# Notebook: reworking a two-helix minibinder against PhaD

A tyrosine sits in the middle of this site on PhaD, a transcriptional regulator from Pseudomonadota, with acidic side chains close by and a greasy patch further along. The 63-residue minibinder lays two helices across it. Structures and outcomes alike are computed: each effect comes from comparing how a structure prediction model rates the interfaces, and nothing here is measured.

Target, PhaD: MKTRDRILDTSLRLFNDEGEAHATTIDIAAELDISPGNLYYHFKGKDQIIAELFEQFQLALGQTLKAPVEQPLHEHKGRIEDNWYYLYVVLEELYQYRFLYHNLDDLMRRYPKLVRGFRRILAQKRAALKAIISSLFEQSETPLSKLQMDALVENMTLQLTYWLNYDRLLHDESDAQRCIHQGVFQLLTMIAPYLGQEQIDFYHECEVIFEGMLAAAQSQ

Starting binder: KDERELKFLLRHFKRLLRYFLFFLEAFEKSGDSDDSSEFHKRIFDFIYEKLDFFEDLIKKFLR

Modelled complex:
């Protein structure tokens, strides 16, 4: 692995685990057992490291978010299973770069060049969630007006954006799989009242699994 | 063959395996629950479908 890639991987880990604001380029170099001068050869400052990590994130998440809108439906059939896994993928991508969202307002203020990228991602999240709702509601009657549907999409977009931050407030210890799977469950709970019978049966069985998961975590 | 495409495929394959292992562990902890056998089938049928999809992509990549 090239030294440049090792710097990016280590920076991402330190930012995620210890907080971006607290991790300096000296800390990153020390973790890698390289000189600060060696790190400086590759990146002229922390802002360049963050910009490149954001670019990696934006590319990966952008490809994922296009799937329910621009991909052939035979890979994504619009079933609740497809949408459940799709949201798992989205949340896992978000989790891998979670430092970006831990202090989002502060990050955007300190790195204003990222703001346009964050806004583009927000629009992509909105479009993807709208596509999911459309695929799940296509065969069912819904009592929601157009304005209520738009509000539902916005509420799900808000939760998708801030779930990682909220999960940190709720739990003392990080647990990636619990965080991601609970995030998917919480998102789909917003639309559960509108699901058809086959879809709601799947949702309720997932609920049983998550109850068991939470009970096991409490006994440990 | 493009190294970026291989990394992309491997990342998604590992993700699917983590998803599979989550449900496998959850079903193991359920113990004697025969009532959820249809749900087990729905989940594993879905996962096997996605595994077949990725296997096909990997085969096309390796040609």
């Amino acid at each position: 692995m090239k030294t440049r890639d090792r710097i990016l991987d280590t920076s991402l880990r330190l930012f995620n685990d210890e907080g971006e604001a607290h991790a300096t380029t000296i800390d990153i170099a020390a973790e890698l057992d390289i000189s600060p001068g060696n790190l400086y050869y590759h990146f002229k400052g922390k802002d360049q490291i963050i910009a490149e990590l954001f670019e990696q994130f934006q590319l990966a998440l952008g490809q994922t978010l296009k799937a329910p809108v621009e991909q052939p439906l035979h890979e994504h059939k619009g079933r609740i299973e497809d949408n459940w896994y799709y949201l798992y993928v989205v949340l896992e991508e978000l989790y891998q770069y979670r430092f970006l969202y831990h202090n989002l307002d502060d990050l955007m203020r300190r790195y204003p060049k990222l703001v346009r990228g964050f806004r583009r991602i927000l629009a992509q999240k909105r479009a993807a969630l709208k596509a999911i709702i459309s695929s799940l509601f296509e065969q069912s009657e819904t009592p929601l007006s157009k304005l209520q549907m738009d509000a539902l999409v916005e509420n799900m977009t808000l939760q998708l954006t801030y779930w990682l931050n909220y999960d940190r407030l709720l739990h003392d210890e990080s647990d990636a799989q619990r965080c991601i799977h609970q995030g998917v469950f919480q998102l789909l709970t917003m639309i559960a009242p509108y699901l058809g019978q086959e879809q709601i049966d799947f949702y309720h069985e997932c609920e049983v699994i998550f109850e068991g998961m939470l009970a096991a975590a409490q006994s440990q | 063959k493009d190294e970026r495409e291989l990394k992309f495929l491997l990342r998604h394959f590992k993700r699917l395996l983590r998803y599979f292992l989550f449900f496998l562990e959850a079903f193991e902890k359920s113990g004697d629950s025969d009532d959820s056998s249809e749900f087990h089938k729905r989940i594993f049928d879905f996962i096997y479908e996605k595994l077949d999809f990725f296997e096909d992509l990997i085969k096309k990549f390796l040609r």

The tyrosine is the target's Tyr85. In the starting model, Leu16 and Tyr19 from binder helix 1 and Phe46 from helix 2 pack on it. Binder Arg11, Arg15 and Arg18 pair with the target's Glu92 and Glu93, while binder Phe22, Phe23 and Phe27 cover its Ile209. Each variant below is compared with the baseline, the best design so far.

## Glu49→Phe / Lys50→Asp

Carrying Glu49→Phe/Lys50→Asp, the binder is predicted to be severely impaired in binding, so the baseline stands. Both positions are on helix 2. In the baseline, Glu49 forms salt bridges with the target's Lys77 and Arg79, and Lys50 pairs with Asp82 and hydrogen-bonds to the backbone of Glu75. The variant has no dependable pose. One replacement removes a charge and the other reverses one, which probably costs these pairings, though the two effects cannot be separated.

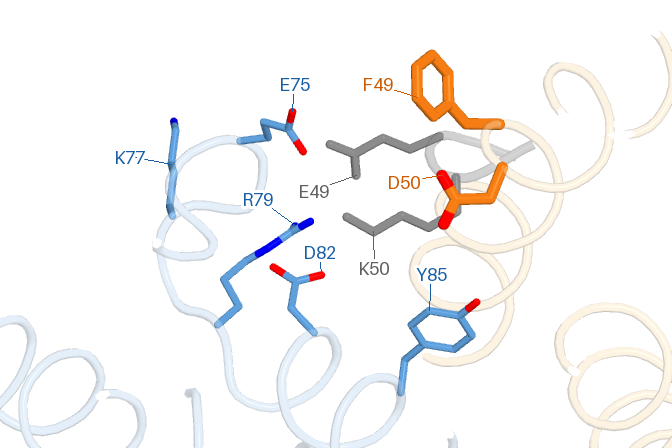
Lys50→Asp and Glu49→Phe, with the old side chains in gray, the new ones in orange, and the target's Glu75, Lys77, Arg79, Asp82 and Tyr85 in blue. These views use one predicted model apiece and draw its polar contacts as dashes; the text goes by what most predictions agree on, which may be fewer bonds.

## His12→Gln / Leu16→Val

The His12→Gln/Leu16→Val variant is thought to leave this binder better able to bind the target, and both replacements enter the baseline. On helix 1, residue 12 only grazes the target's Tyr85 before and after, and Val16 packs on Tyr85 as Leu16 does. Elsewhere the model loses contacts: Arg11 no longer pairs with Glu93, Arg15 no longer packs on Glu93, and Phe22 leaves Ile209. The contacts therefore don't explain the gain, and neither replacement can claim it.

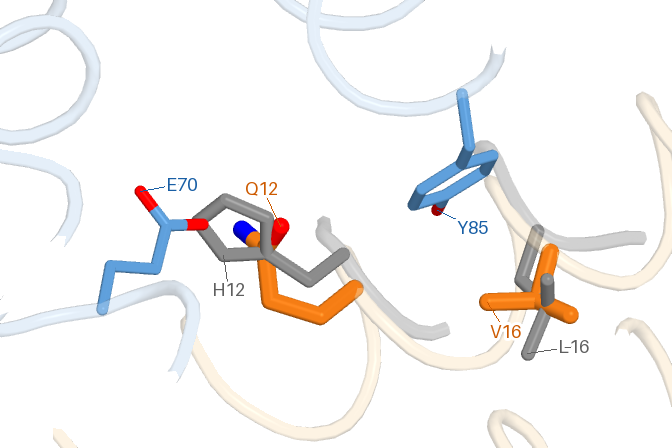
His12→Gln and Leu16→Val beside the target's Glu70 and Tyr85.

## Arg18→Val / Phe22→Asn

The model suggests that Arg18→Val/Phe22→Asn leaves affinity for the target far lower than before; the baseline is kept. Both residues are on helix 1. Arg18 has a salt bridge with the target's Glu92, whereas Val18 only brushes Tyr88 and Gln177. Phe22 packs on the target's His181, Phe210 and Met213; Asn22 instead hydrogen-bonds to Gln177 and His181. The likely cost is a lost charge pair together with lost greasy packing, in shares the pair does not reveal.

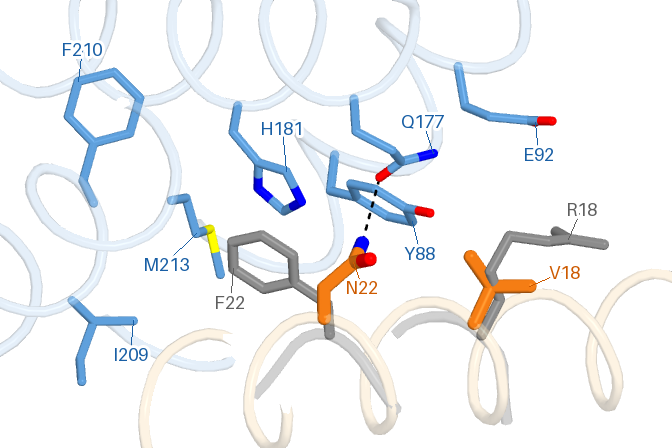
Phe22→Asn and Arg18→Val, with the target's Tyr88, Glu92, Gln177, His181, Ile209, Phe210 and Met213.

## Lys50→Phe

Relative to the baseline, Lys50→Phe makes the binder a much poorer predicted binder of the target, and it is not adopted. Lys50, on helix 2, now makes only light contact with the target's His76 and Tyr85, yet Phe50 yields no reliable pose. Tested alone, the replacement removes a positive charge from a neighborhood that includes the target's acidic Glu75 and Asp82, which may be why it fares so badly.

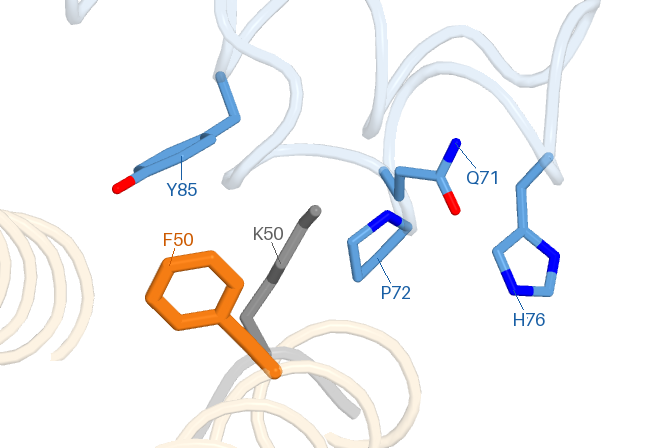
Lys50→Phe, with the target's Gln71, Pro72, His76 and Tyr85.

## Phe22→Met / Phe39→Val

Carrying Phe22→Met/Phe39→Val, the binder is predicted to be impaired in binding, and the baseline stays. On helix 1, Met22 keeps the target's Met213 but exchanges His181 and Phe210 for Tyr88 and Gln177. In the loop between the helices, Phe39 packs on Phe202, Glu205, Cys206 and Ile209, while Val39 keeps only Glu205. The whole pose also shifts, and Phe27 comes off Ile209. Less aromatic surface may contribute, but the two replacements cannot be told apart.

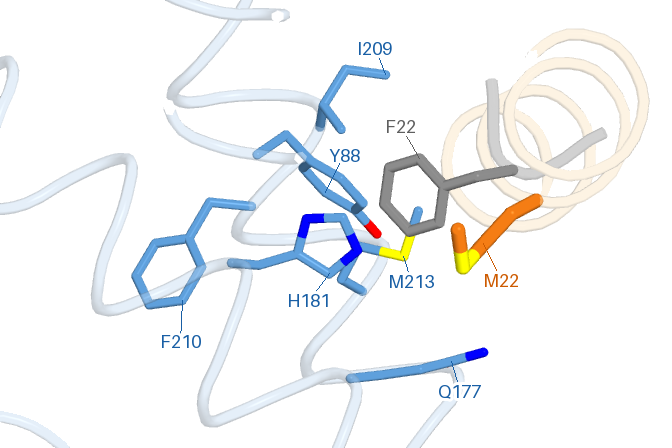
Phe22→Met, with the target's Tyr88, Gln177, His181, Ile209, Phe210 and Met213.

## Tyr19→Phe

The Tyr19→Phe variant is thought to leave this binder less able to bind the target, so Tyr19 remains. This helix 1 residue packs on the target's Tyr85, Tyr88 and His181. Phe19 keeps all three and adds Trp84. What it lacks is the hydroxyl, although the baseline shows no hydrogen bond from it. Arg42, on helix 2, also loses its hydrogen bond to the backbone of the target's Glu198. The packing itself does not account for the drop.

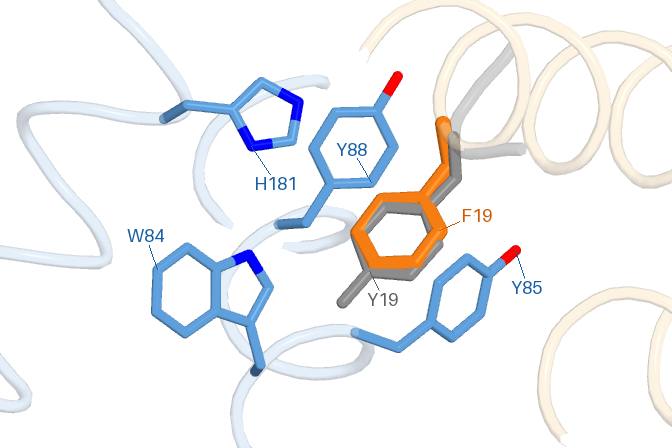
Tyr19→Phe, with the target's Trp84, Tyr85, Tyr88 and His181.

## Phe8→Tyr

The model suggests that Phe8→Tyr leaves affinity for the target about where it was, and the baseline keeps Phe8. Near the start of helix 1, Phe8 makes only slight contact with the target's Gln63, and Tyr8 holds no steady contact at all. With so little at stake at the interface, an added hydroxyl probably has little to change.

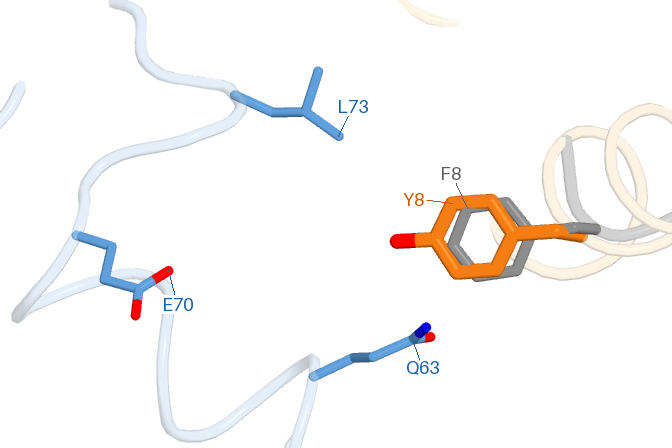
Phe8→Tyr, with the target's Gln63, Glu70 and Leu73.

## Gln12→Thr / Arg42→Leu

Relative to the baseline, Gln12→Thr/Arg42→Leu makes the binder a far poorer predicted binder of the target, and neither replacement is kept. Gln12 merely grazes the target's Tyr85. Arg42, on helix 2, does much more: it forms a salt bridge with Glu81, hydrogen-bonds to the backbone of Glu198 and packs on Phe202. The variant settles into no trustworthy pose. Leucine can offer neither charge nor hydrogen bond, so Arg42 is the likelier source of the loss, but the pair does not prove it.

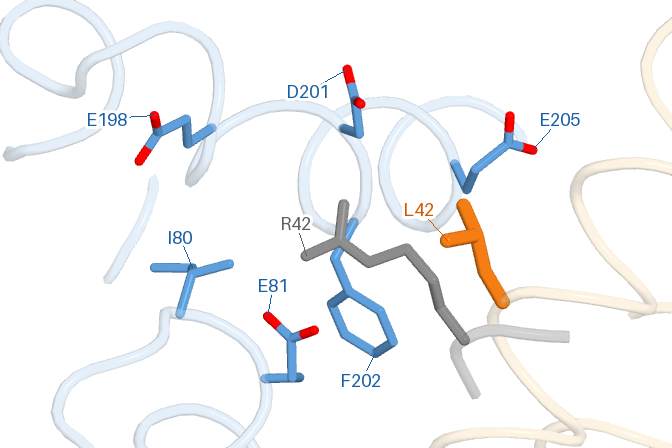
Arg42→Leu, with the target's Ile80, Glu81, Glu198, Asp201, Phe202 and Glu205.

## Phe46→Leu

Carrying Phe46→Leu, the binder is predicted to be impaired in binding, and Phe46 stays in the baseline. On helix 2, both side chains pack on the same target residues: Glu81, Asp82 and Tyr85. Arg15 and Tyr19 even gain packing, on Glu93 and Trp84. The list of partners thus hides the difference; a plausible reason is that leucine is smaller and has no aromatic ring to set against Tyr85.

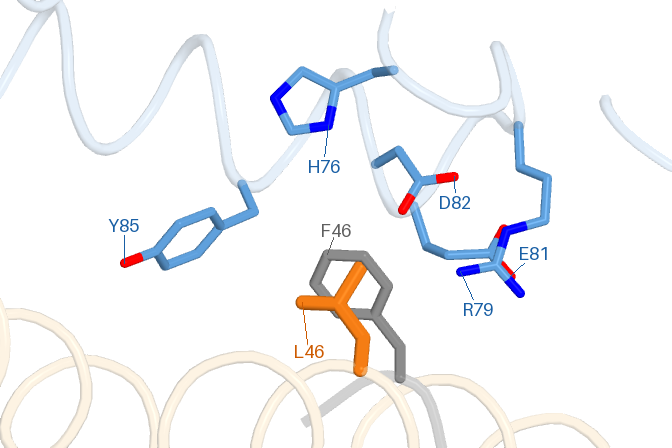
Phe46→Leu, with the target's His76, Arg79, Glu81, Asp82 and Tyr85.

## Arg15→Lys / Glu49→Phe

The Arg15→Lys/Glu49→Phe variant is thought to leave this binder far less able to bind the target; the baseline is unchanged. On helix 1, Arg15 forms salt bridges with both Glu92 and Glu93 of the target. Lys15 keeps only the one with Glu93, though it adds a hydrogen bond to the backbone of Val89. On helix 2, Glu49 gives up its salt bridge with Arg79, and Phe49 packs on His74 and His76 instead. Weakened charge pairing at both positions fits the result, with the shares unknown.

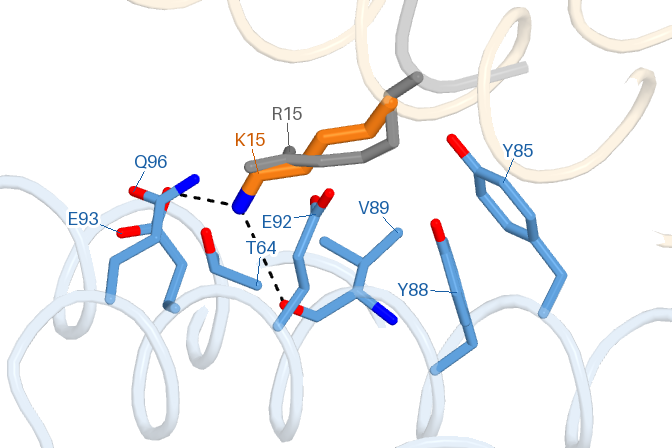
Arg15→Lys, with the target's Thr64, Tyr85, Tyr88, Val89, Glu92, Glu93 and Gln96.

## Phe39→His

The model suggests that Phe39→His leaves affinity for the target higher than before, and His39 joins the baseline. The loop's Phe39 packs on the target's Phe202, Glu205, Cys206 and Ile209; His39 has no steady contact with the target. The gains appear elsewhere: Arg42 forms a salt bridge with Glu198, Arg15 packs on Tyr85, and Phe22 packs on Gln177. The new charge pair may outweigh the lost greasy contact.

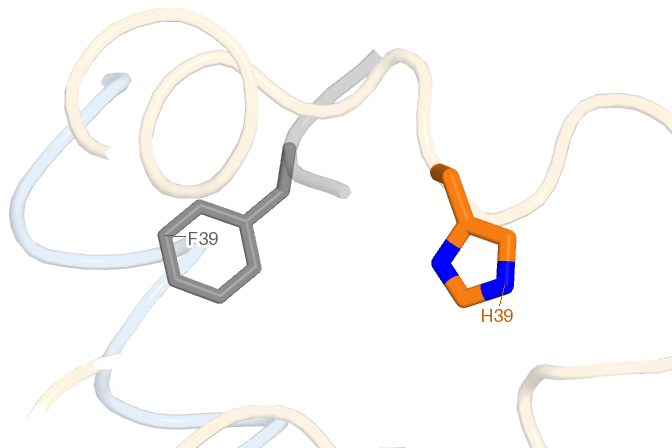
Phe39→His, with the old binder laid onto the new pose and no target residue close enough to be drawn.

## Arg4→Glu / Lys50→His

Relative to the baseline, Arg4→Glu/Lys50→His makes the binder a much poorer predicted binder of the target, so it is set aside. Residue 4, on helix 1, has no steady target contact in either form. On helix 2, Lys50 packs on the target's Tyr85, whereas His50 packs on His74. Arg42 loses its salt bridge with Glu198, and Phe53 comes away from Glu75. Histidine is mostly uncharged at neutral pH, so a missing positive charge at position 50 is again a reasonable suspect.

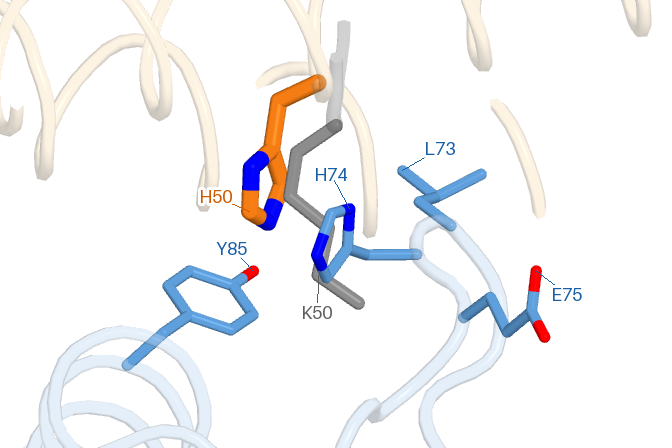
Lys50→His, with the target's Leu73, His74, Glu75 and Tyr85.

## Glu5→Arg / Ala26→Val

Carrying Glu5→Arg/Ala26→Val, the binder is predicted to be impaired in binding, and the baseline holds. Both positions are on helix 1. Glu5 has no steady target contact, and Arg5 only skims Leu73. Ala26 packs on the target's Ile209; the larger Val26 reaches Met213 as well, and His40 gains packing on Ile209. More contact accompanies a worse prediction, and the contacts don't say why.

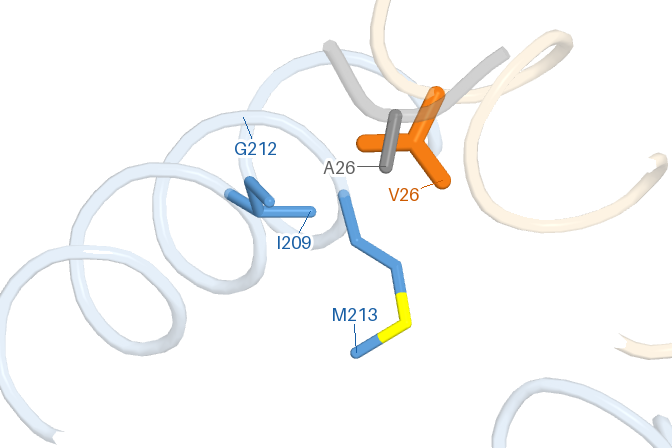
Ala26→Val, with the target's Ile209, Gly212 and Met213.

## Lys50→Tyr

The Lys50→Tyr variant is thought to leave this binder far less able to bind the target, so Lys50 stays. On helix 2, Lys50 packs on the target's Tyr85; with Tyr50 the model finds no convincing pose. Tyrosine brings a polar hydroxyl as well as a ring, but not lysine's positive charge, and that absence is the probable problem.

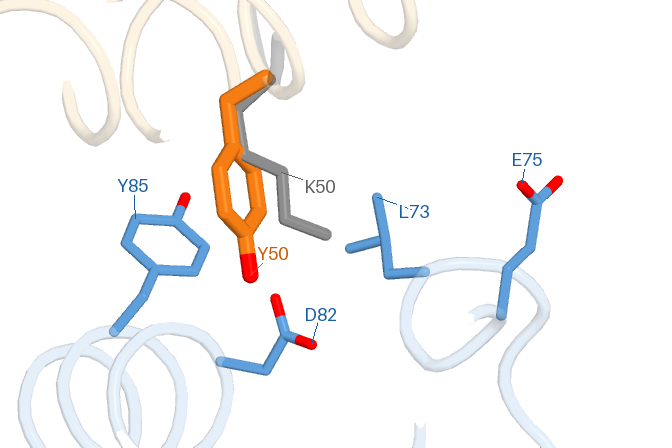
Lys50→Tyr, with the target's Leu73, Glu75, Asp82 and Tyr85.

## His39→Ile

The model suggests that His39→Ile leaves affinity for the target lower than before, and His39 is retained. In the loop, Ile39 packs on the target's Glu205, which His39 does not touch. Meanwhile Arg42 loses both its salt bridge with Glu198 and its backbone's hydrogen bond to Glu205, and Phe22 leaves Gln177. A greasy side chain against an acidic one is a poor match, and likely poor payment for Arg42's losses.

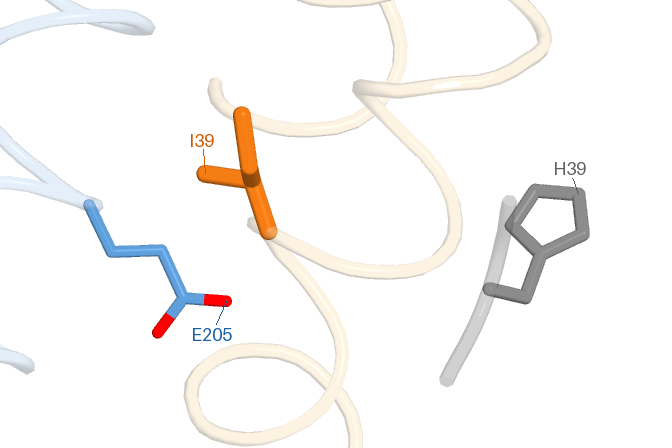
His39→Ile, with the old binder laid onto the new pose and the target's Glu205 drawn.

## Phe22→Met / Ile47→Leu

Relative to the baseline, Phe22→Met/Ile47→Leu makes the binder a poorer predicted binder of the target, and neither replacement is adopted. On helix 1, Met22 keeps Gln177 and Met213 and gains Tyr88, but loses His181 and Phe210. On helix 2, Leu47 newly packs on Tyr85, where Ile47 has no steady contact. Arg15 loses its packing on Tyr85, Tyr88 and Glu92. Losing the aromatic ring at position 22 may matter, but Ile47→Leu shares the result.

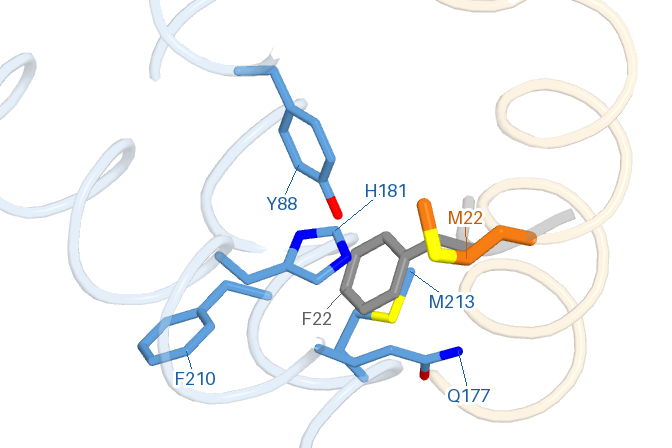
Phe22→Met, with the target's Tyr88, Gln177, His181, Phe210 and Met213.

## The best design

The overall best is the baseline carrying His12→Gln, Leu16→Val and Phe39→His, predicted to bind far better than the starting design.

Best binder: KDERELKFLLRQFKRVLRYFLFFLEAFEKSGDSDDSSEHHKRIFDFIYEKLDFFEDLIKKFLR

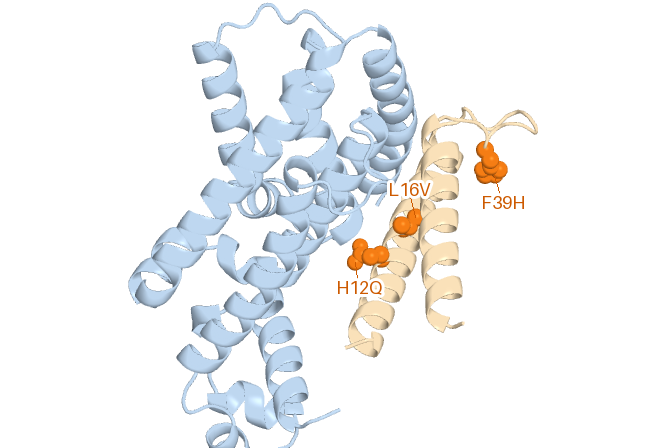
The whole complex, with the target in pale blue, the binder in pale orange, and the side chains that differ from the start as orange spheres.

## What this target wants from a binder

The predictions favor positive charge facing the target's acidic residues. Arg15 and Arg18 on helix 1 answer Glu92 and Glu93, and Arg42 on helix 2 answers Glu81 and Glu198. Every variant that alters one of these arginines is predicted to be far worse, though always with a second replacement alongside. Lys50 has the clearest case: Phe and Tyr each fail badly alone, and Asp and His do so in pairs. Glu49, facing Lys77 and Arg79, seems best left acidic, as both variants with Phe there fare far worse, again in company.

Around Tyr85 and the greasy patch, the predictions favor aromatic side chains. Phe46 is preferred to Leu, and Tyr19 to Phe, even though the packing partners persist. Phe22 looks better than Met or Asn against His181, Phe210 and Met213, with the doubt that paired replacements leave. Val16 serves well against Tyr85, in a pair with Gln12.

Loop position 39 favors a polar histidine that stays off the target, leaving Arg42 to engage Glu198; Ile is worse there, and Val is worse in a pair. The things to avoid are greasy or acidic replacements at Lys50, the loss of charge at the arginines, and the assumption that more contacts mean a better predicted binder.